Scientist: A cysteine on a strand, with loops and helices nearby, marks this site on 7,8-dihydroneopterin aldolase from Verrucomicrobiota. The binder is a nanobody, and both chains are numbered sequentially.

The target sequence is: MFSRKNRTADLILVEELELRSRIGITEEERAEPQRLTVSLELEPARSLSGLGDDLAATVDYFRVCEAVKQLAAERPRSLLETLAEEIAQLILGKFAVCGVTVEVRKYILPDTRWVAVRLRRPE

The starting nanobody is: QVQLQESGGGLVQPGGSLRLSCAASGSFSSILNAGWYRQAPGKQREPVAISTSRGRTYYAEPVKGRFTISRDNAQNKVYLQMNSLKPEDTAVYYCWLVLDGYREASWGQGTQVTVSS

Structure prediction before any mutation:
Amino acid sequence: MFSRKNRTADLILVEELELRSRIGITEEERAEPQRLTVSLELEPARSLSGLGDDLAATVDYFRVCEAVKQLAAERPRSLLETLAEEIAQLILGKFAVCGVTVEVRKYILPDTRWVAVRLRRPE
Amino acid sequence: QVQLQESGGGLVQPGGSLRLSCAASGSFSSILNAGWYRQAPGKQREPVAISTSRGRTYYAEPVKGRFTISRDNAQNKVYLQMNSLKPEDTAVYYCWLVLDGYREASWGQGTQVTVSS
């Protein structure tokens, strides 16, 4: 049975933010950046009601996107799971969210449109 | 501005206990999220325990069952009770808060915890 808290949470959504990342199991795969996308569901720590048109009262999704792009580009990684975890922890640790869902998509397999890792933190 | 002041760190033997405290002062209305992160030499800073504004609590896998986060919202204090300490718990521990009225989290300067014979 799903929790009512999860079903009533307001979200800020980022859909398919373009990333360039050196990622994959082999050194050849990691030699050059490849295209990934990331989608985010940001659960604000403060309710979205009553913001008063005040930038300080909401999550700065522009800065979230810039931080995520920088993180993805700064070093190579083997697993999508590692990148997704680091993205979630970056967002949780820096921004005024109480939860984040991260979905990272990779577009390399011939028989599917993409493969993805999706995770939420805190769990 | 906001100031976070940590205390309770120090040297302790394996199997021992410590209680970290973080006091928040300055211009803010309330604490939304509270947590503790740690950074060991040569490693990235990692979350240890987080208490969110929605009542959820997260503990890193290596500390589950040994560490407990709690908070006193009336006094703007956050605590980390650390039991059954191990040498691998040696790190600088940082208080981390998300405050109502601020878009980004606030960080303490850190307190050293050393678990050694």

Colleague: Every structure and outcome here is a computed picture of the interface, not a measurement.

Scientist: What happens with the nanobody's asparagine 33 to aspartate, threonine 52 to valine and arginine 103 to histidine?

Colleague: That mutant is predicted to bind far worse, with no reliable pose. Originally, Asn33 in CDR1 hydrogen-bonds to the target's Val97 backbone, Thr52 in CDR2 touches target Cys98 and Pro122, and Arg103 in CDR3 pairs with target Asp60. Any of these substitutions could be responsible.

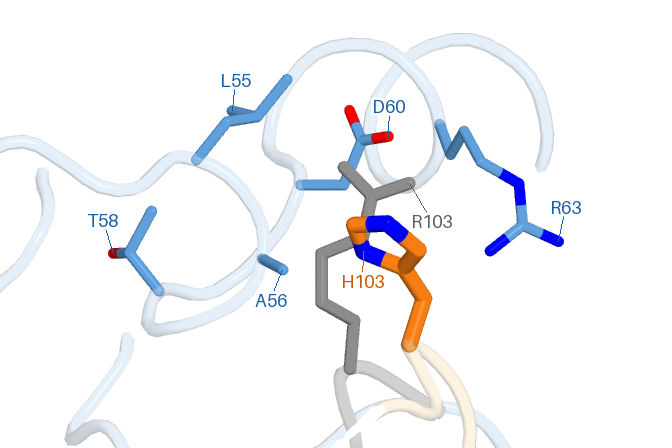
Arginine 103 to histidine, with the old side chain gray, the new one orange, and target residues including Leu55, Ala56 and Asp60 blue. Dashes in these pictures mark polar contacts in a single prediction; the text counts only contacts that most of the models share.

Scientist: And serine 53 to arginine, arginine 56 to glycine and aspartate 100 to glutamate?

Colleague: It scores far below the start and cannot be placed confidently. At stake are Ser53's hydrogen bond to the target's Ala45 backbone and two salt bridges, Arg56 with target Glu43 and Asp100 with target Arg46.

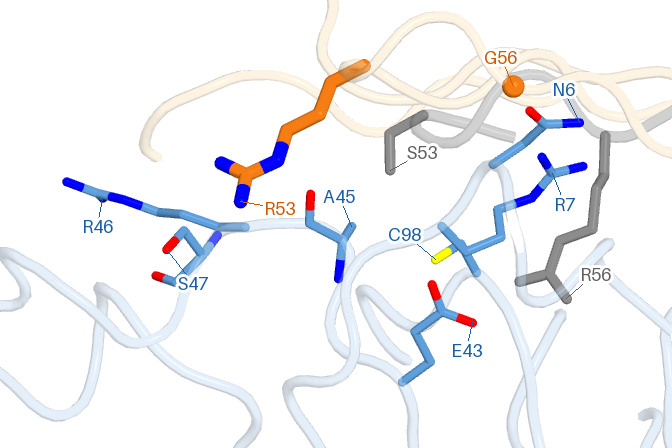
Serine 53 to arginine and arginine 56 to glycine, with target Glu43, Ala45 and Cys98.

Scientist: What about arginine 56 to lysine, tyrosine 58 to isoleucine and arginine 103 to glutamine?

Colleague: This is a better predicted binder and becomes the working design. In CDR2, Lys56 gives up the salt bridge, escapes the like charge of target Arg120, and joins Ile58 against target Pro122. Gln103 trades its predecessor's salt bridge for hydrogen bonds to the target backbone at Leu55, Thr58 and Asp60. A neutral amide may suit that loop, though the three effects are inseparable.

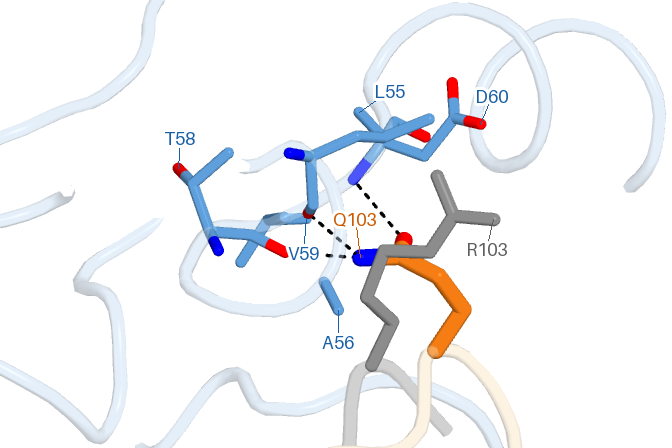
Arginine 103 to glutamine, with target Leu55, Thr58 and Asp60.

Scientist: From there, alanine 105 to glutamate?

Colleague: A large predicted loss. Ala105 in CDR3 rests against target Lys94, and their backbones hydrogen-bond. Glutamate replaces both contacts with a salt bridge to that lysine, suggesting that close backbone pairing is worth more here than complementary charge.

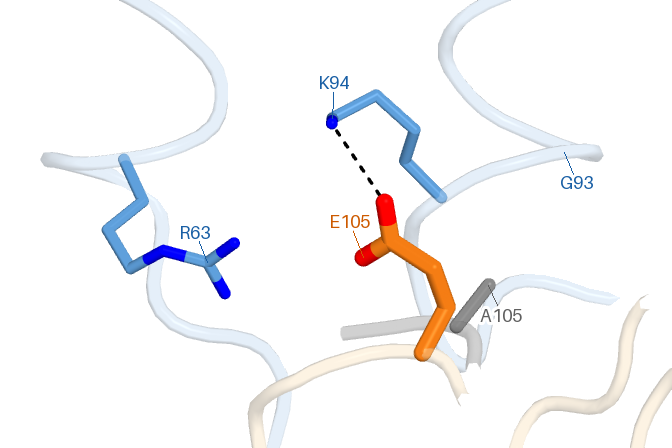
Alanine 105 to glutamate, with target Arg63, Gly93 and Lys94.

Scientist: Lysine 56 to tyrosine, isoleucine 58 to leucine and glycine 101 to methionine?

Colleague: They are computed to be highly unfavorable, leaving no dependable pose. The first two alter residues lying against target Pro122, and the third adds bulk where CDR3 only grazes target Ala56. The cause is unresolved.

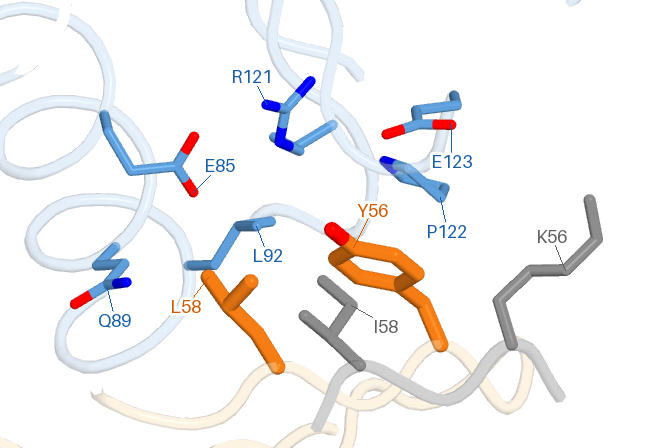
Isoleucine 58 to leucine and lysine 56 to tyrosine, with target Leu92, Pro122 and Glu123.

Scientist: How do serine 53 to isoleucine, aspartate 100 to leucine and glycine 101 to serine fare?

Colleague: They score far below the working design, and the placement is uncertain. Ser53 and Gly101 make little contact beforehand, but leucine cannot keep Asp100's salt bridge to target Arg46, which may contribute.

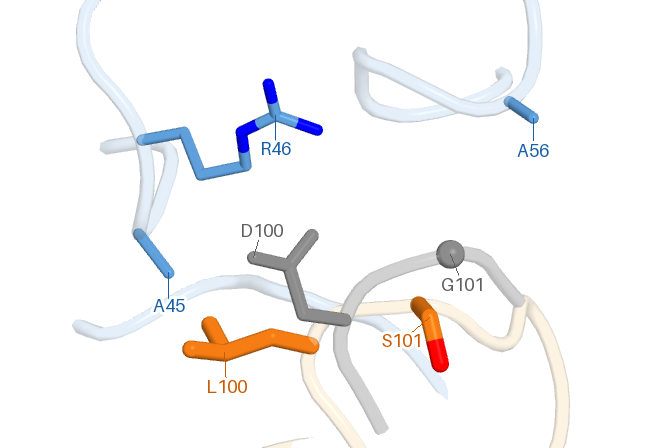
Aspartate 100 to leucine and glycine 101 to serine, with target Ala45, Arg46 and Ala56.

Scientist: And leucine 32 to methionine, serine 53 to arginine and glycine 101 to glutamate?

Colleague: A much poorer predicted binder, without a trustworthy pose. Leu32 in CDR1 normally leans on target Ala45 and Arg46. The other substitutions put long, charged side chains in place of small residues, so crowding is one possibility.

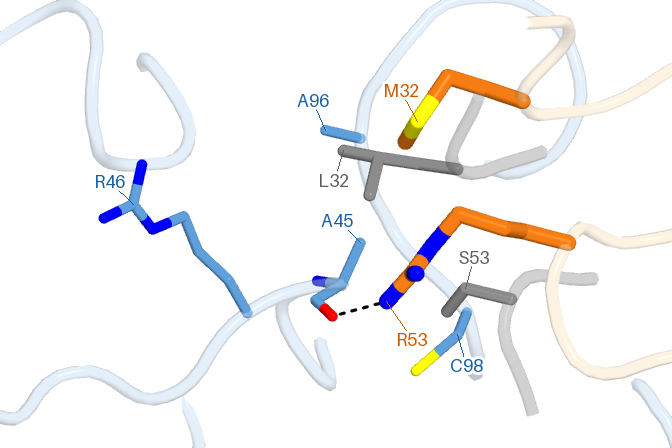
Serine 53 to arginine and leucine 32 to methionine, with target Ala45, Arg46 and Cys98.

Scientist: What does serine 53 to isoleucine do alone?

Colleague: It is predicted to bind worse. Serine brushes target Ala45 and Cys98, while isoleucine brushes only the cysteine. Despite new contacts elsewhere, Leu32 loses target Arg46 and Thr52 loses target Cys98, so the branched side chain may displace its neighbors.

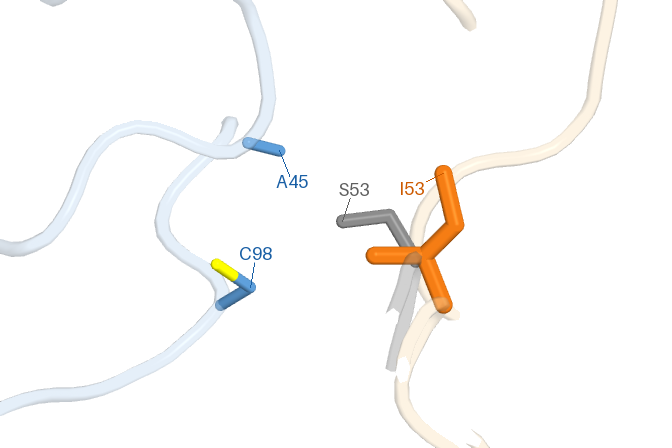
Serine 53 to isoleucine, with target Ala45 and Cys98.

Scientist: Leucine 32 to phenylalanine, threonine 52 to methionine and glutamine 103 to histidine?

Colleague: The predicted loss is large, and no clear pose emerges. All three add bulk at contact positions, and histidine's ring may not reproduce glutamine's hydrogen bonds to the target backbone.

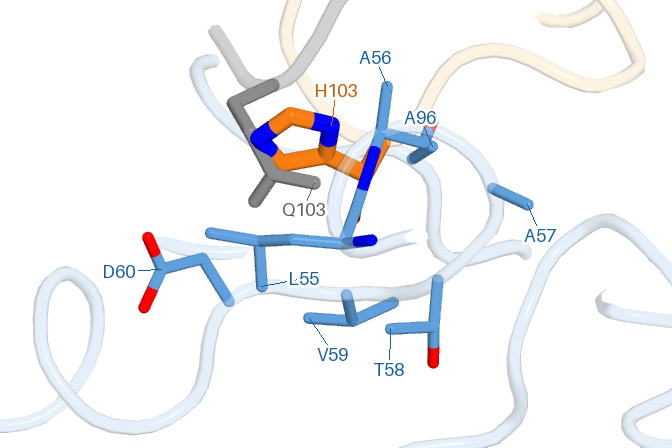
Glutamine 103 to histidine, with target Leu55, Thr58 and Asp60.

Scientist: What about alanine 105 to serine?

Colleague: That is a predicted gain, and it joins the working design. Serine keeps alanine's contacts with target Lys94 and adds a hydrogen bond to the target's Gly93 backbone. Its hydroxyl seems small enough to fit without separating the chains. Elsewhere, Ser53 and Lys56 gain bonds to the target backbone at Ala45 and Glu123, while contacts with target Leu92 and Pro122 are lost.

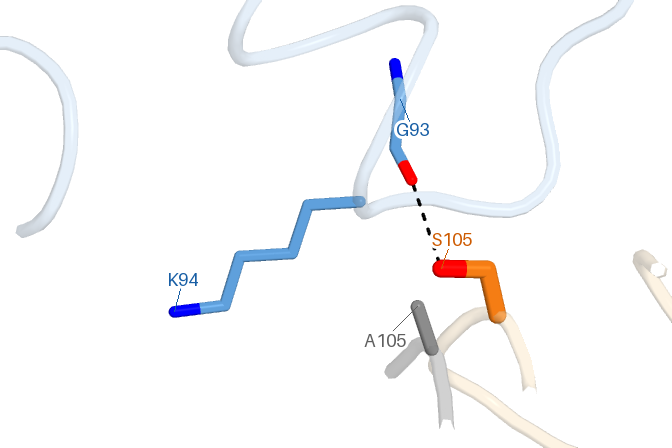
Alanine 105 to serine, with target Gly93 and Lys94.

Scientist: And glutamate 104 to aspartate?

Colleague: It scores about level, so glutamate stays. The shorter CDR3 side chain no longer lies against target Arg63 and Lys94 but keeps the salt bridge to Arg63. Charge may matter more than length here.

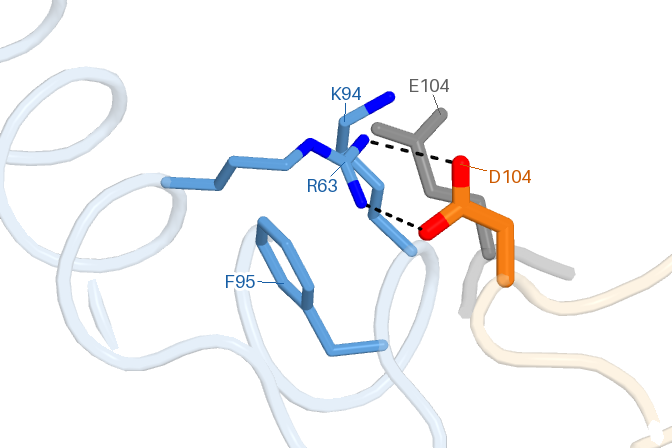
Glutamate 104 to aspartate, with target Arg63, Lys94 and Phe95.

Scientist: Serine 105 to lysine?

Colleague: This mutant is predicted to bind far worse. Lysine still hydrogen-bonds to target Gly93, but the backbone pairing with target Lys94 disappears. Glutamate breaks the same bond, which points to size rather than charge.

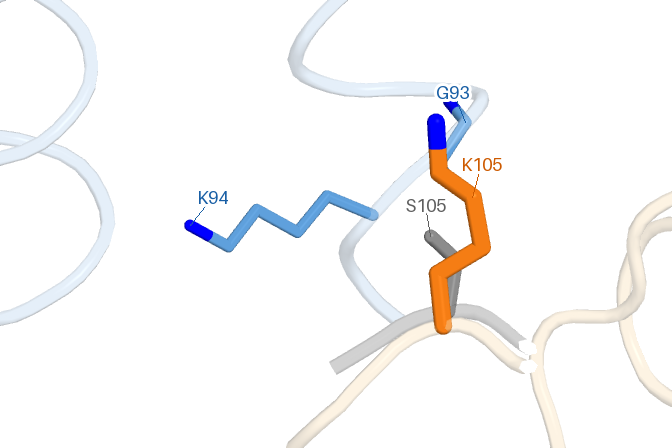
Serine 105 to lysine, with target Gly93 and Lys94 and the old binder laid onto the new pose.

Scientist: How about threonine 52 to lysine?

Colleague: It is computed to be strongly unfavorable, with no settled pose. Threonine sits against target Cys98, where a long, charged side chain may lack both room and a partner.

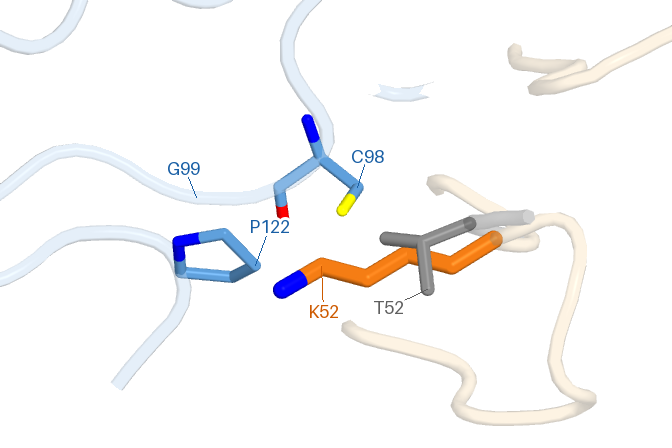
Threonine 52 to lysine, laid onto the earlier pose, with target Cys98, Gly99 and Pro122.

Scientist: And threonine 52 to asparagine, leucine 99 to isoleucine and glutamine 103 to asparagine?

Colleague: The mutant scores above the working design, so all three carry forward. Asn52 stays against target Cys98, and Ile99 in CDR3, like leucine, has no consistent target contact. Asn103 keeps the bond to target Leu55, gives up target Thr58 and Asp60, touches target Ala56 and pairs backbones with target Ala96. Nearby, Tyr102 pairs backbones with target Ala56, and Glu104 adds a salt bridge to target Lys94. CDR3 may sit more snugly, but no single substitution earns the credit.

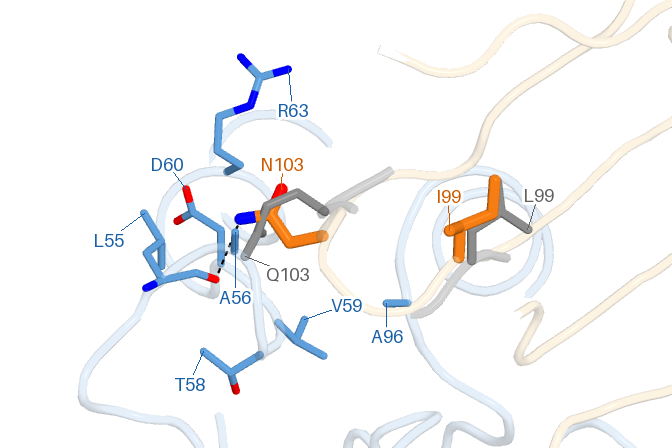
Glutamine 103 to asparagine and leucine 99 to isoleucine, with target Leu55, Ala56 and Ala96.

Scientist: Aspartate 100 to glutamate, glutamate 104 to lysine and serine 105 to threonine?

Colleague: Together they bring a large predicted loss, without a credible pose. Glu104 pairs with target Arg63 and Lys94, so lysine there plausibly meets repulsion. The other two could also disturb contacts with target Arg46 and Gly93.

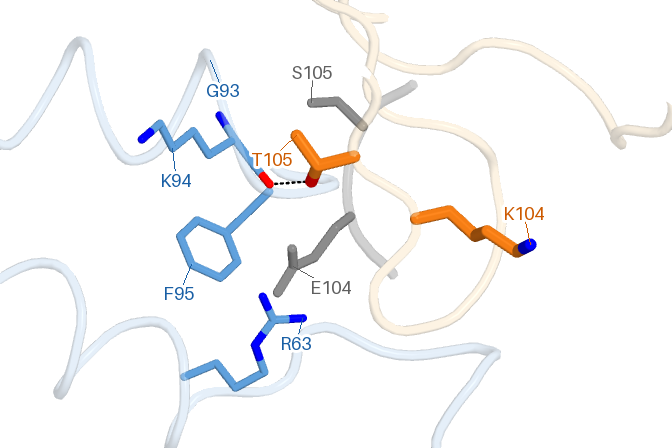
Serine 105 to threonine and glutamate 104 to lysine, with target Arg63, Gly93 and Lys94.

Scientist: What of tyrosine 102 to methionine, asparagine 103 to tryptophan and serine 105 to asparagine?

Colleague: That is a far poorer predicted binder, and its position is unresolved. All three original residues pair backbones with the target, a close approach that larger side chains at 103 and 105 may obstruct.

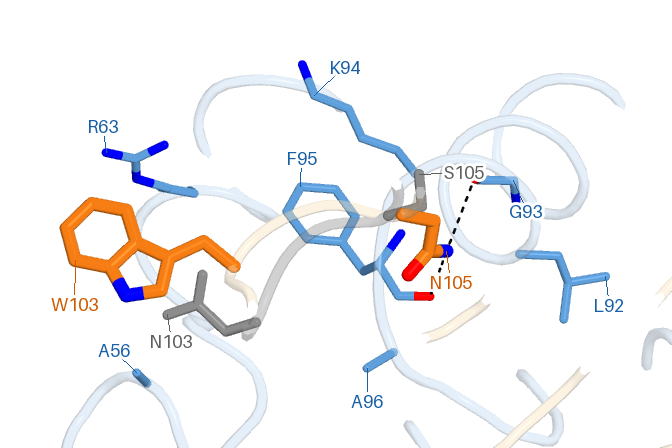
Asparagine 103 to tryptophan and serine 105 to asparagine, with target Ala56, Lys94 and Ala96.

Scientist: Tryptophan 96 to isoleucine?

Colleague: It scores far below the working design. At the base of CDR3, tryptophan covers target Gly93 and hydrogen-bonds to its backbone. Isoleucine has no side-chain donor and hardly reaches the target, and the pose shifts. The broad ring probably anchors the nanobody where glycine leaves the backbone exposed.

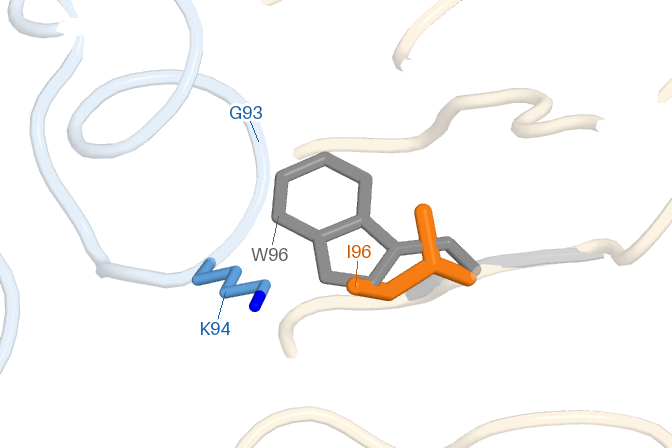
Tryptophan 96 to isoleucine, with target Gly93 and Lys94 and the old binder laid onto the new pose.

Scientist: And glycine 101 to arginine?

Colleague: It is predicted to bind much worse, with no convincing pose. Glycine's faint contact with target Ala56 doesn't explain that. The loop may need its flexibility or small size.

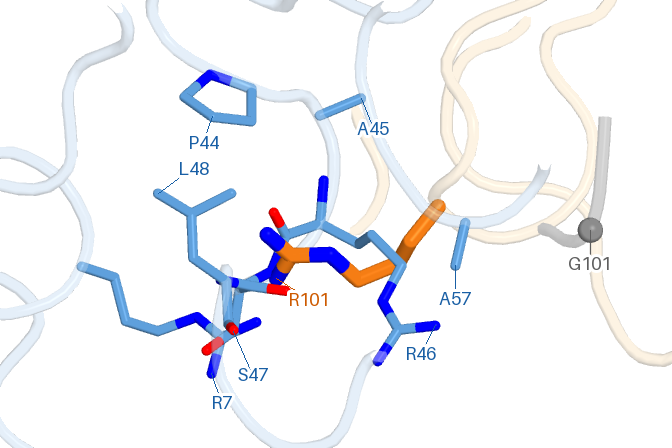
Glycine 101 to arginine, laid onto the earlier pose, with target Arg7, Arg46 and Ala57.

Scientist: Leucine 32 to glutamate, serine 53 to tryptophan and glycine 101 to leucine?

Colleague: These are computed to be very unfavorable, and the placement is unreliable. They put a charge where leucine meets target Ala45 and Arg46, remove serine's hydroxyl beside target Ala45, and replace the glycine. Each could contribute.

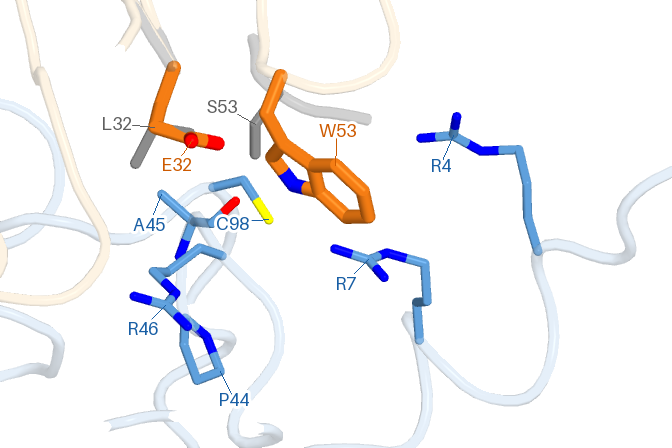
Serine 53 to tryptophan and leucine 32 to glutamate, laid onto the earlier pose, with target Ala45, Arg46 and Cys98.

Scientist: Which design comes out best overall?

Colleague: The one carrying Asn52, Lys56, Ile58, Ile99, Asn103 and Ser105. It is predicted to bind far better than the start, with a confidently modelled interface.

Its sequence is: QVQLQESGGGLVQPGGSLRLSCAASGSFSSILNAGWYRQAPGKQREPVAISNSRGKTIYAEPVKGRFTISRDNAQNKVYLQMNSLKPEDTAVYYCWLVIDGYNESSWGQGTQVTVSS

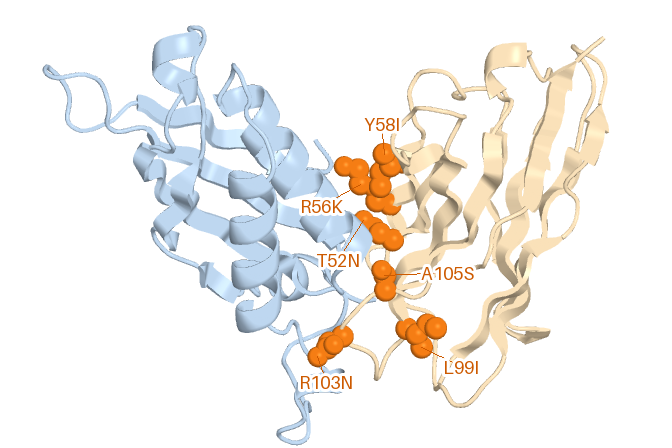
The whole final complex, with the target pale blue, the binder pale orange and side chains that differ from the start as orange spheres.

Scientist: So what does this target want from a binder?

Colleague: The predictions favor hydrogen bonds to its exposed backbone, especially from CDR3. That means tryptophan at 96 over target Gly93, a small residue at 105, preferably serine, beside target Lys94, and probably an amide at 103 facing target Leu55. Salt bridges surround these: an acid at 104 meets target Arg63, Asp100 meets target Arg46, and the unvaried Arg54 meets target Glu43. Near target Ala45 and Cys98, compact polar residues are favored at 52 and 53, while Lys56 and Ile58 cover target Pro122.

The single substitutions argue against long side chains at 105, lysine at 52, isoleucine at 53 or 96, and arginine in place of Gly101. Rings at 103, a positive charge at 104 and other replacements of Gly101 also look unfavorable in the predictions, though that evidence comes only from combined substitutions.